Mutating a minibinder against a SnoaL-like protein

The target is a SnoaL-like domain-containing protein from Cytophagales.

Target sequence: MKNILAIVFFSALIGCSSNSQNERTSNESSIRAVLDKQVVAWNDANINEFMKGYWKSDSILFIGSKITSGWDSTLVRYKRSYPDKAAMGKLRFEILRMDFTSSEACLVTGRYFLTREKDNPSGIFTLLFMRKNGQWVIVYDHTS

Starting binder sequence: QKLTIKELAKKLRQLKKEGKVSLDAIFAIVKANFPQFSDESKALEDAVEAIFLALKEGDDDPDEIIAILEKLAKQ

In silico complex, binder last:
């Protein structure tokens, strides 16, 4: 009878661990879905749809060779840097790691690859995703 | 009431003075004066984005904004 109580405790601990892993897996899938939608939008040459991955706020940061603040300025910066389909090319992401700092915040490190007729640029990005009203959105983007 | 292009440019430049430059604010002001364009019009979108750049990063030149609006009016 004493050994039966110990087995019940083990089962409860295993159950709690499984729920936490399931929730983390679901959040990872949601974040990957945002990035997948961005790739589809980019490959349709649709920068307006690509920008929906970002939090629509004056508070986001976009860091490349310069620092751009706010959703509107980031949209316009993308359109200036990529004025046509040839400049945009075809995009692919490679996710290297996802580091949850809380249930509502995740640092995503990855690589981007563009395929263009003139060249094949690539680089490394670090994105801070935050959950805003049940939606995962990018609030900080450092891409090189 | 429809503004002249010069009056419209002045209204848009007032956004900068008030620290209210945004794509949505520019769109609302321009669309009200050009109701013939649909909300999805490429010409309207391009004008709004060009005005945003002129206000945010430009020298606040009224002739630049007027030229953008004149180009839109010809569409």
């Amino acid at each position: 009878m004493k050994n039966i109580l110990a087995i019940v405790f083990f089962s409860a601990l295993i159950g709690c661990s499984s729920n936490s892993q399931n929730e983390r897996t679901s959040n990872e899938s949601s974040i990957r879905a945002v990035l997948d939608k961005q790739v589809v939008a980019w490959n349709d040459a649709n920068i307006n749809e690509f920008m929906k991955g970002y939090w629509k706020s004056d508070s986001i940061l976009f860091i490349g060779s310069k620092i751009t603040s706010g959703w509107d300025s980031t949209l316009v910066r993308y359109k200036r840097s990529y004025p046509d389909k040839a400049a945009m090319g075809k995009l692919r992401f490679e996710i290297l790691r996802m580091d949850f700092t809380s249930s509502e915040a995740c640092l995503v490190t990855g690589r981007y690859f563009l395929t263009r007729e003139k060249d094949n640029p690539s680089g490394i990005f670090t994105l801070l995703f935050m959950r805003k009203n049940g939606q995962w959105v990018i609030v900080y983007d450092h891409t090189s | 009431q429809k503004l002249t292009i010069k009056e419209l440019a002045k209204k848009l430049r007032q956004l900068k003075k008030e620290g209210k430059v945004s794509l949505d604010a520019i769109f609302a002001i321009v669309k009200a004066n050009f109701p013939q364009f649909s909300d999805e019009s490429k010409a309207l979108e391009d004008a709004v984005e060009a005005i945003f750049l002129a206000l945010k990063e430009g020298d606040d030149d009224p002739d630049e904004i007027i030229a953008i609006l004149e180009k839109l009016a010809k569409q």

All structures and changes in binding described here come from prediction, not from measurement.

Q: What does L23K + F52N do to the starting binder?

A: Predicted binding is greatly reduced. L23, in the binder's second helix, rests against target D72 and makes a backbone hydrogen bond to it. F52, in the third helix, lies across target D72, S73 and V76. The variant cannot be placed reliably, perhaps because polar side chains replace both hydrophobic contacts. The starting design remains the current lead.

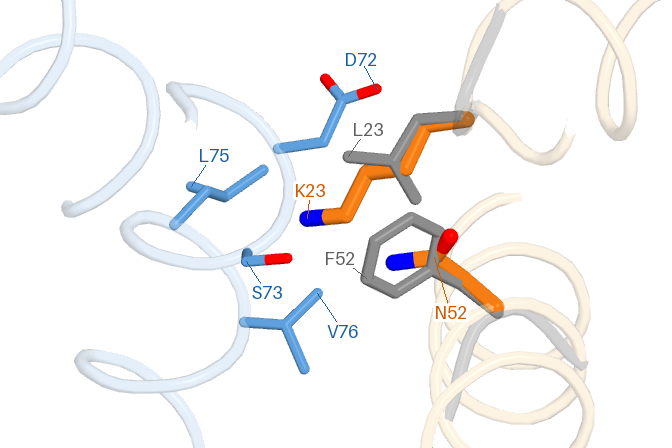
F52N and L23K overlaid on the starting pose by target D72, S73, L75 and V76, with old side chains gray, new ones orange and target residues blue. The close-ups each come from a single predicted structure, whose polar contacts are dashed; the discussion ignores those that don't recur across predictions.

Q: How does S22L + L23H + E45K fare?

A: It is a much poorer predicted binder. The binder's loop residue S22 only grazes target D72, but E45, in the third helix, forms a hydrogen bond to target N48 and a salt bridge with K79. Lysine there could repel K79, although the lack of a dependable pose leaves the cause open.

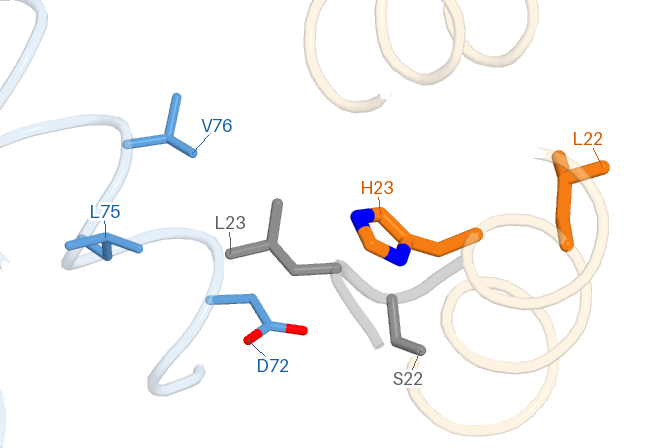
L23H and S22L superimposed on the starting pose, with target D72, L75 and V76.

Q: What happens with L23R + E45V + E49A?

A: The trial is predicted to destabilize the complex severely. Binder E49 lies along target K79 and, like E45, pairs with its charge. Valine and alanine can form no such salt bridges, and L23 is replaced as well. No clear binding arrangement emerges.

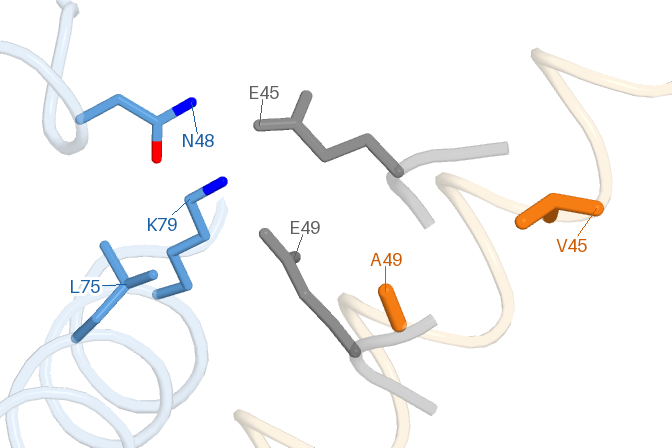
E49A and E45V laid over the starting pose near target N48, L75 and K79.

Q: What is the effect of L23K + E57Q?

A: This variant is predicted to bind far more weakly. Binder E57, in the third helix, forms a salt bridge with target R80, which neutral glutamine cannot do. The pose becomes uncertain, and either that lost charge or the lysine at binder position 23 could be responsible.

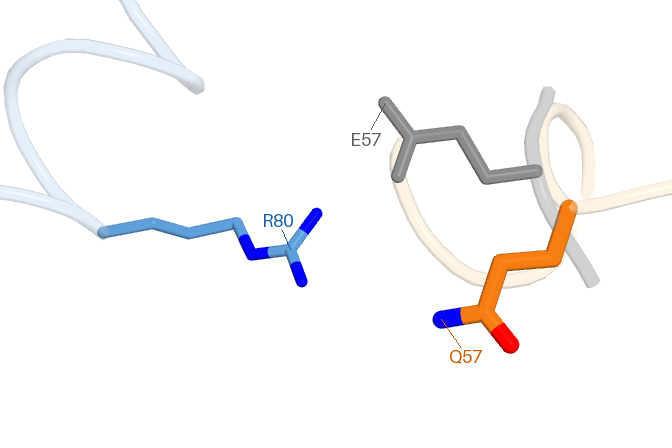
E57Q overlaid on the starting pose beside target R80.

Q: How about E49W + F52N + E57W?

A: Predicted binding drops sharply, with no trustworthy pose. The bulky tryptophans remove the binder's acidic partners for target K79 and R80, while asparagine removes the ring that covers target V76. Any of these losses could matter.

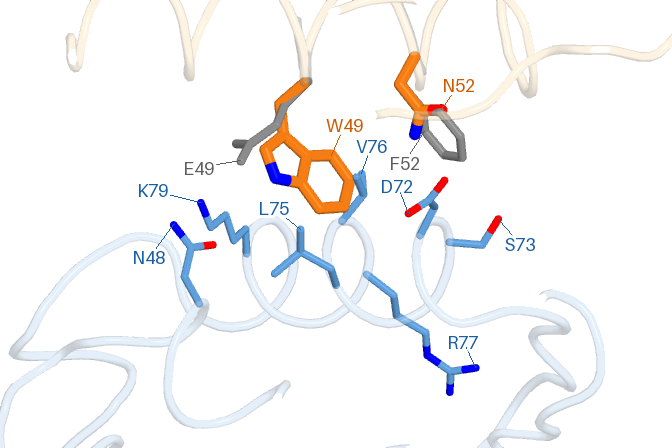
E49W and F52N superimposed on the starting pose, with target D72, S73, V76 and K79 among the residues drawn.

Q: What comes of S22F + L23Y + E45P?

A: It is predicted to impair binding heavily. Large rings arrive where the binder meets target D72 and may crowd it. Proline gives up the salt bridge to target K79 and can also distort a helix. These remain guesses, since the model settles on no convincing complex.

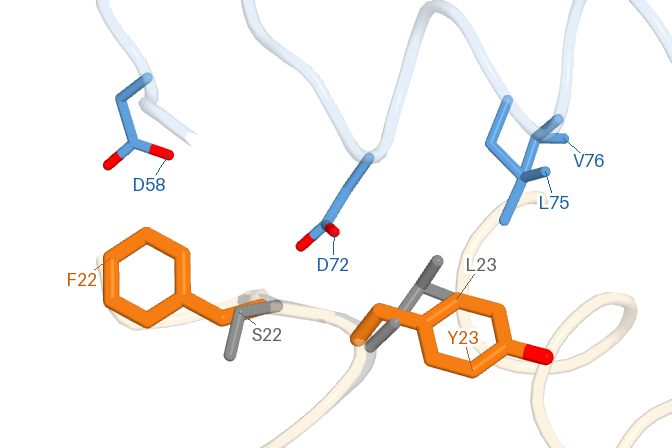
L23Y and S22F laid over the starting pose near target D58, D72, L75 and V76.

Q: What does E45R + L53I do?

A: It is a poorer predicted binder. Binder R45 merely brushes target N48, having lost both the hydrogen bond there and the salt bridge to K79. In the third helix, L53 leans on target V76 and R80, whereas isoleucine keeps only V76. The charge reversal and the reduced packing may both contribute, and the starting design stays in place.

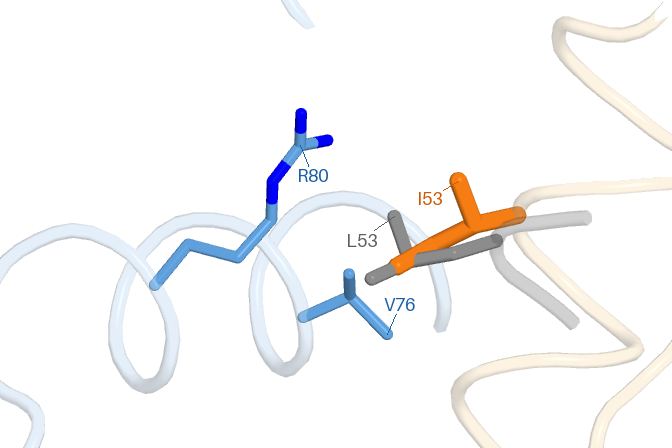
L53I beside target V76 and R80.

Q: How does F52Y + E57D turn out?

A: Predicted binding is strongly reduced, and the binder's position becomes doubtful. Tyrosine adds a hydroxyl to the ring facing target D72, S73 and V76, and aspartate shortens the acid that reaches target R80. Both are chemically modest mutations, so at least one site may be sensitive to exact shape.

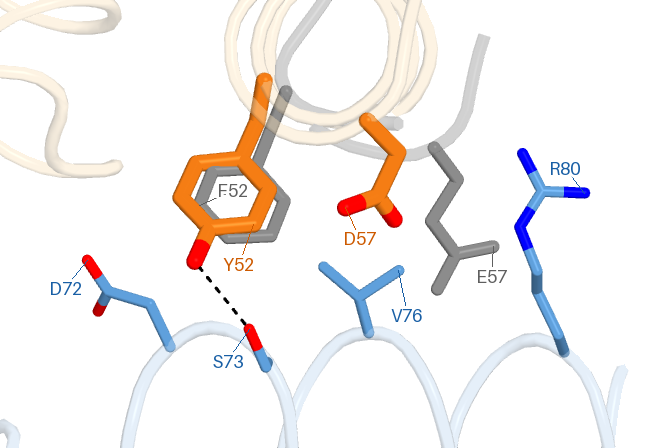
F52Y and E57D with target D72, S73, V76 and R80.

Q: What follows from K20G + L53T?

A: Predicted binding is improved, and this becomes the current lead. Binder position 20 is in a loop and has no lasting contact with the target before or after. T53 only skims target V76 and R80, where leucine sat against both. The contacts do not explain the gain, though a small polar residue may be easier to accommodate beside the arginine.

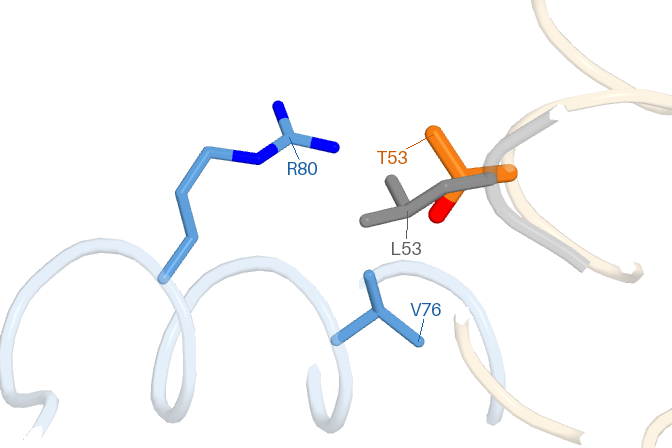
L53T next to target V76 and R80.

Q: What does E45N + E49K + F52L do to the current lead?

A: It is predicted to bind much more weakly. In the lead, binder E49 touches target V76 as well as K79. The mutations remove the acids around K79, put a like charge near it and shrink the hydrophobic group at binder position 52. No reliable pose is found to tell these effects apart.

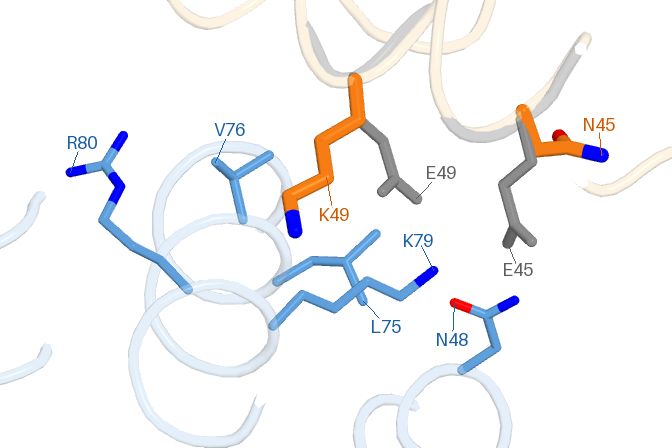
E49K and E45N overlaid on the lead's pose near target N48, L75, V76, K79 and R80.

Q: And E45Y + E49W + F52H?

A: This is a far poorer predicted binder, again with an unresolved placement. Aromatic rings can lie against lysine, but here they apparently fail to make up for the salt bridges to target K79. Histidine also offers target V76 a smaller, more polar ring than phenylalanine.

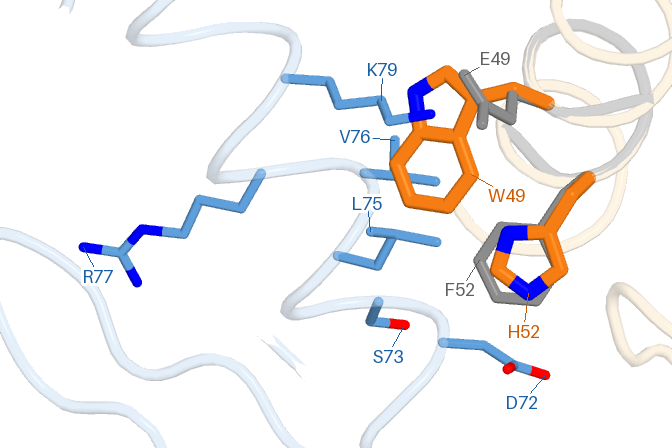
F52H and E49W superimposed on the lead's pose, with target D72, S73, V76 and K79 among the residues drawn.

Q: What is the result of L23I + E45D + E57D?

A: It is predicted to destabilize the complex greatly. All charges are preserved, yet the pose is no longer credible. The shorter acids may fall short of target K79 and R80, or isoleucine may fit differently against D72. Keeping the chemical class is not enough in this combination.

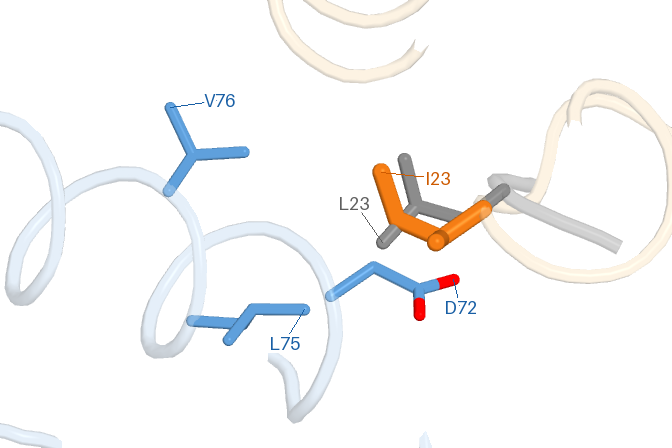
L23I with target D72, L75 and V76.

Q: How does E49M + A50D fare?

A: It is a better predicted binder, and both mutations are carried forward. Binder M49 gives up the salt bridge to target K79 but still lies against V76 and K79, as suits a flexible hydrophobic chain. D50 forms a salt bridge with target R80, where alanine had no regular contact.

Other contacts shift too. Binder L23 gains packing on target V76, and E45 settles against K79 while losing its hydrogen bond to N48. Binder E57 loses its salt bridge, so D50 appears to take over as the partner of target R80.

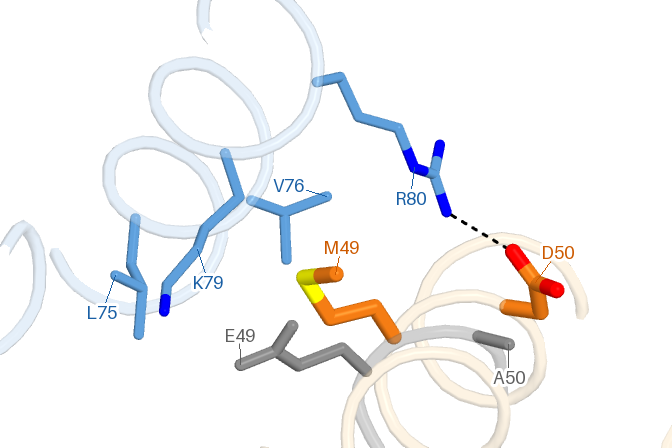
E49M and A50D by target L75, V76, K79 and R80.

Q: What happens with L23Y + D50E + F52Y?

A: Predicted binding is greatly reduced. Binder Y23 keeps the backbone hydrogen bond to target D72 and the packing on D72 and L75, but loses V76. E50 does not hold target R80, and binder E45 stops packing on K79. Y52 retains the old contacts and adds hydrogen bonds to target S73, including its backbone, which shows that extra hydrogen bonds need not make a better design.

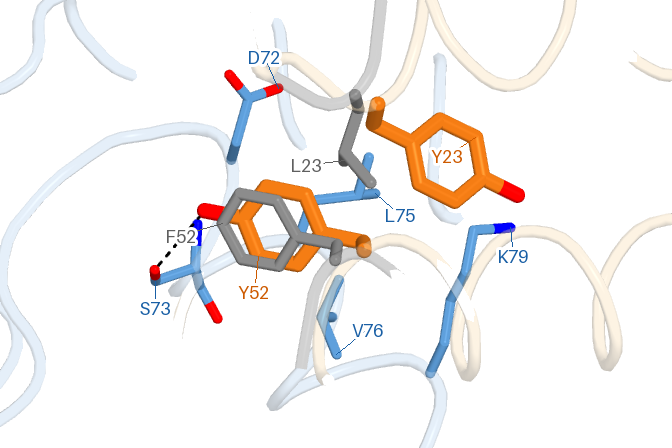
L23Y and F52Y with target D72, S73, L75, V76 and K79.

Q: What about Q14A + D50Q?

A: This variant is predicted to bind more weakly. Position 14, in the binder's first helix, makes no sustained target contact as either residue. Neutral Q50 loses the salt bridge to target R80, and binder E45 no longer lies against K79. The missing aspartate is the likelier cause, though an indirect effect of Q14A is possible.

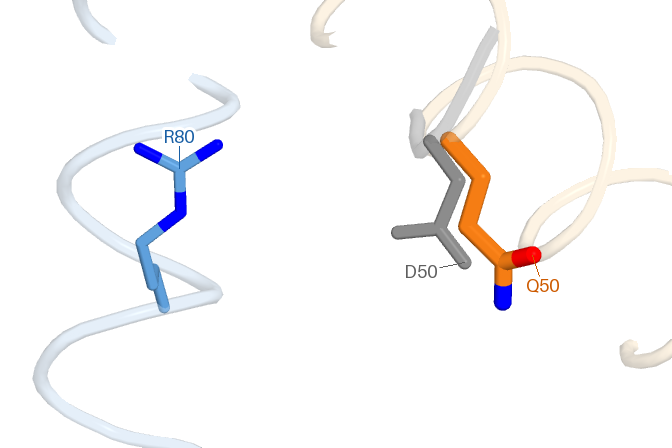
D50Q beside target R80.

Q: What does G20K + K31H do?

A: Predicted binding is essentially unchanged, and the current lead stands. Neither the binder's loop position 20 nor position 31 in its second helix engages the target steadily, before or after. Restoring lysine at no clear cost hints that L53T mattered more than K20G earlier, although K31H prevents a clean comparison.

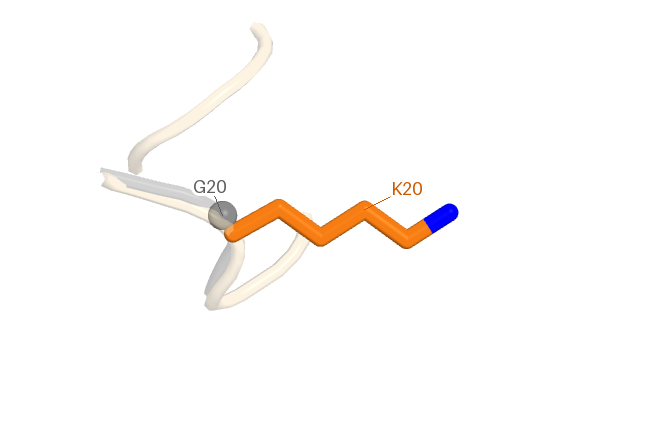
G20K, with no target residue near enough to be drawn.

Q: How does E40D + D46L + T53E turn out?

A: It is predicted to stabilize the complex and becomes the current lead. Binder T53, which in the preceding lead hydrogen-bonds to target R80, gives way to a glutamate that forms a salt bridge with R80 and rests on V76. Its nonpolar stem and charged tip suit this pair of neighbors, making it the most plausible contributor. L46, in the third helix, adds just a light touch on target R80, and loop position 40 stays out of steady contact.

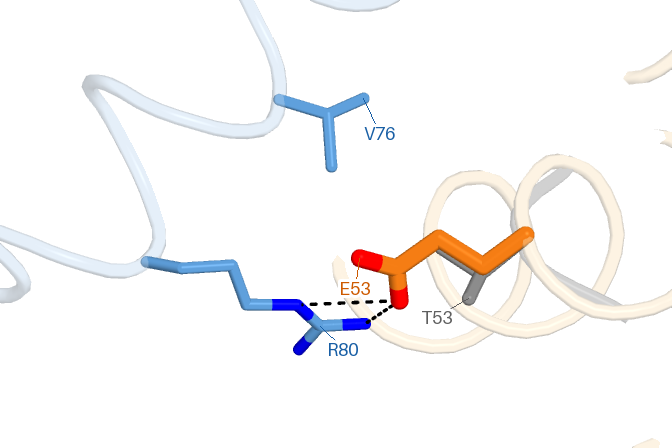
T53E with target V76 and R80.

Q: What is the effect of D50H + E53Q?

A: It is predicted to impair binding severely. Binder H50 has no persistent target contact, and Q53 keeps the packing on target V76 without the salt bridge to R80. Binder M49 also slips off R80. The binder's E57 pairs with R80 again, but that apparently cannot replace the acids at 50 and 53.

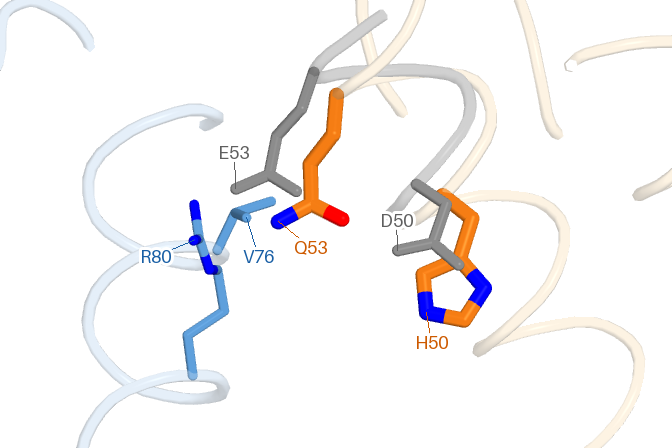
E53Q and D50H near target V76 and R80.

Q: What comes of D50E + E53W?

A: It is a much poorer predicted binder, so it is not kept. Binder E50 again fails to engage target R80 despite its charge, suggesting that aspartate's shorter length matters. W53 lies on target V76 and R80 but cannot form a salt bridge. Its bulk may also displace neighbors, since binder M49 loses V76 and R80, and E45 loses its packing on K79.

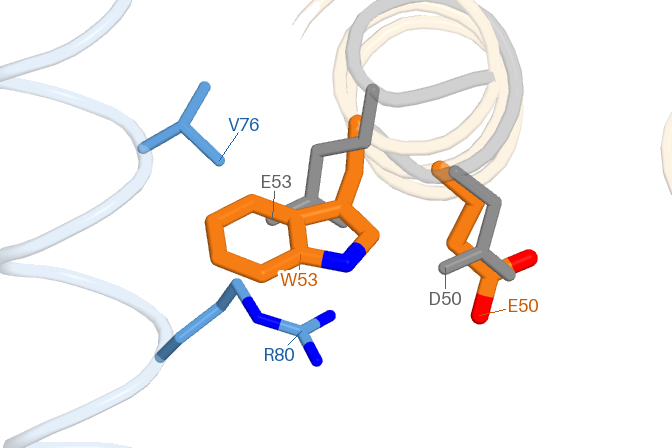
E53W and D50E beside target V76 and R80.

The best design overall is the lead produced by E40D + D46L + T53E. Relative to the start it carries K20G + E40D + D46L + E49M + A50D + L53E. It is predicted to bind far more tightly, and its interface is modelled with confidence.

Final binder sequence: QKLTIKELAKKLRQLKKEGGVSLDAIFAIVKANFPQFSDDSKALELAVMDIFEALKEGDDDPDEIIAILEKLAKQ

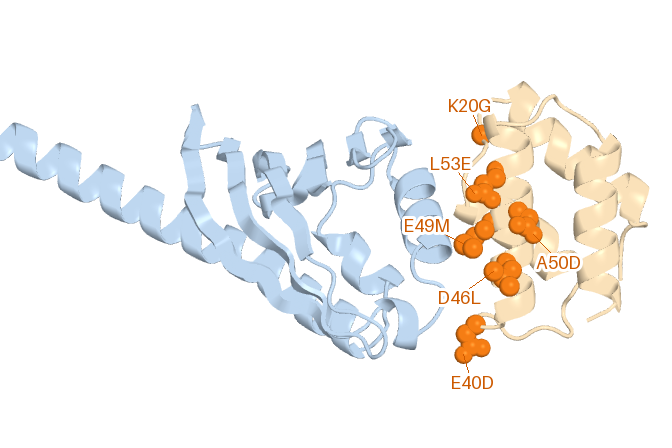
The whole final complex, with the target pale blue, the binder pale orange and side chains that differ from the start as orange spheres.

Q: What does this target want from a binder?

A: The predictions favor hydrophobic cover around target V76, bordered by acids that meet the target's basic residues. Binder L23 lies on target D72, L75 and V76, with a backbone hydrogen bond to D72, and F52 covers D72, S73 and V76. Every variant replacing either is a much poorer predicted binder, though each also carries other mutations. A flexible hydrophobic residue suits binder position 49, where methionine spans target V76, K79 and R80.

For the acids, the predictions favor aspartate at binder position 50 and glutamate at 53, both paired with target R80, and glutamate at 45, paired with target K79. Binder D24 forms a salt bridge with target K56, but its importance is untested.

The predictions argue against neutralizing or reversing the charges at binder positions 45, 50 and 53, against tryptophan at 49 or 53, and against assuming that aspartate and glutamate are interchangeable. Because the mutations come in groups, these preferences are inferences from the pattern across trials.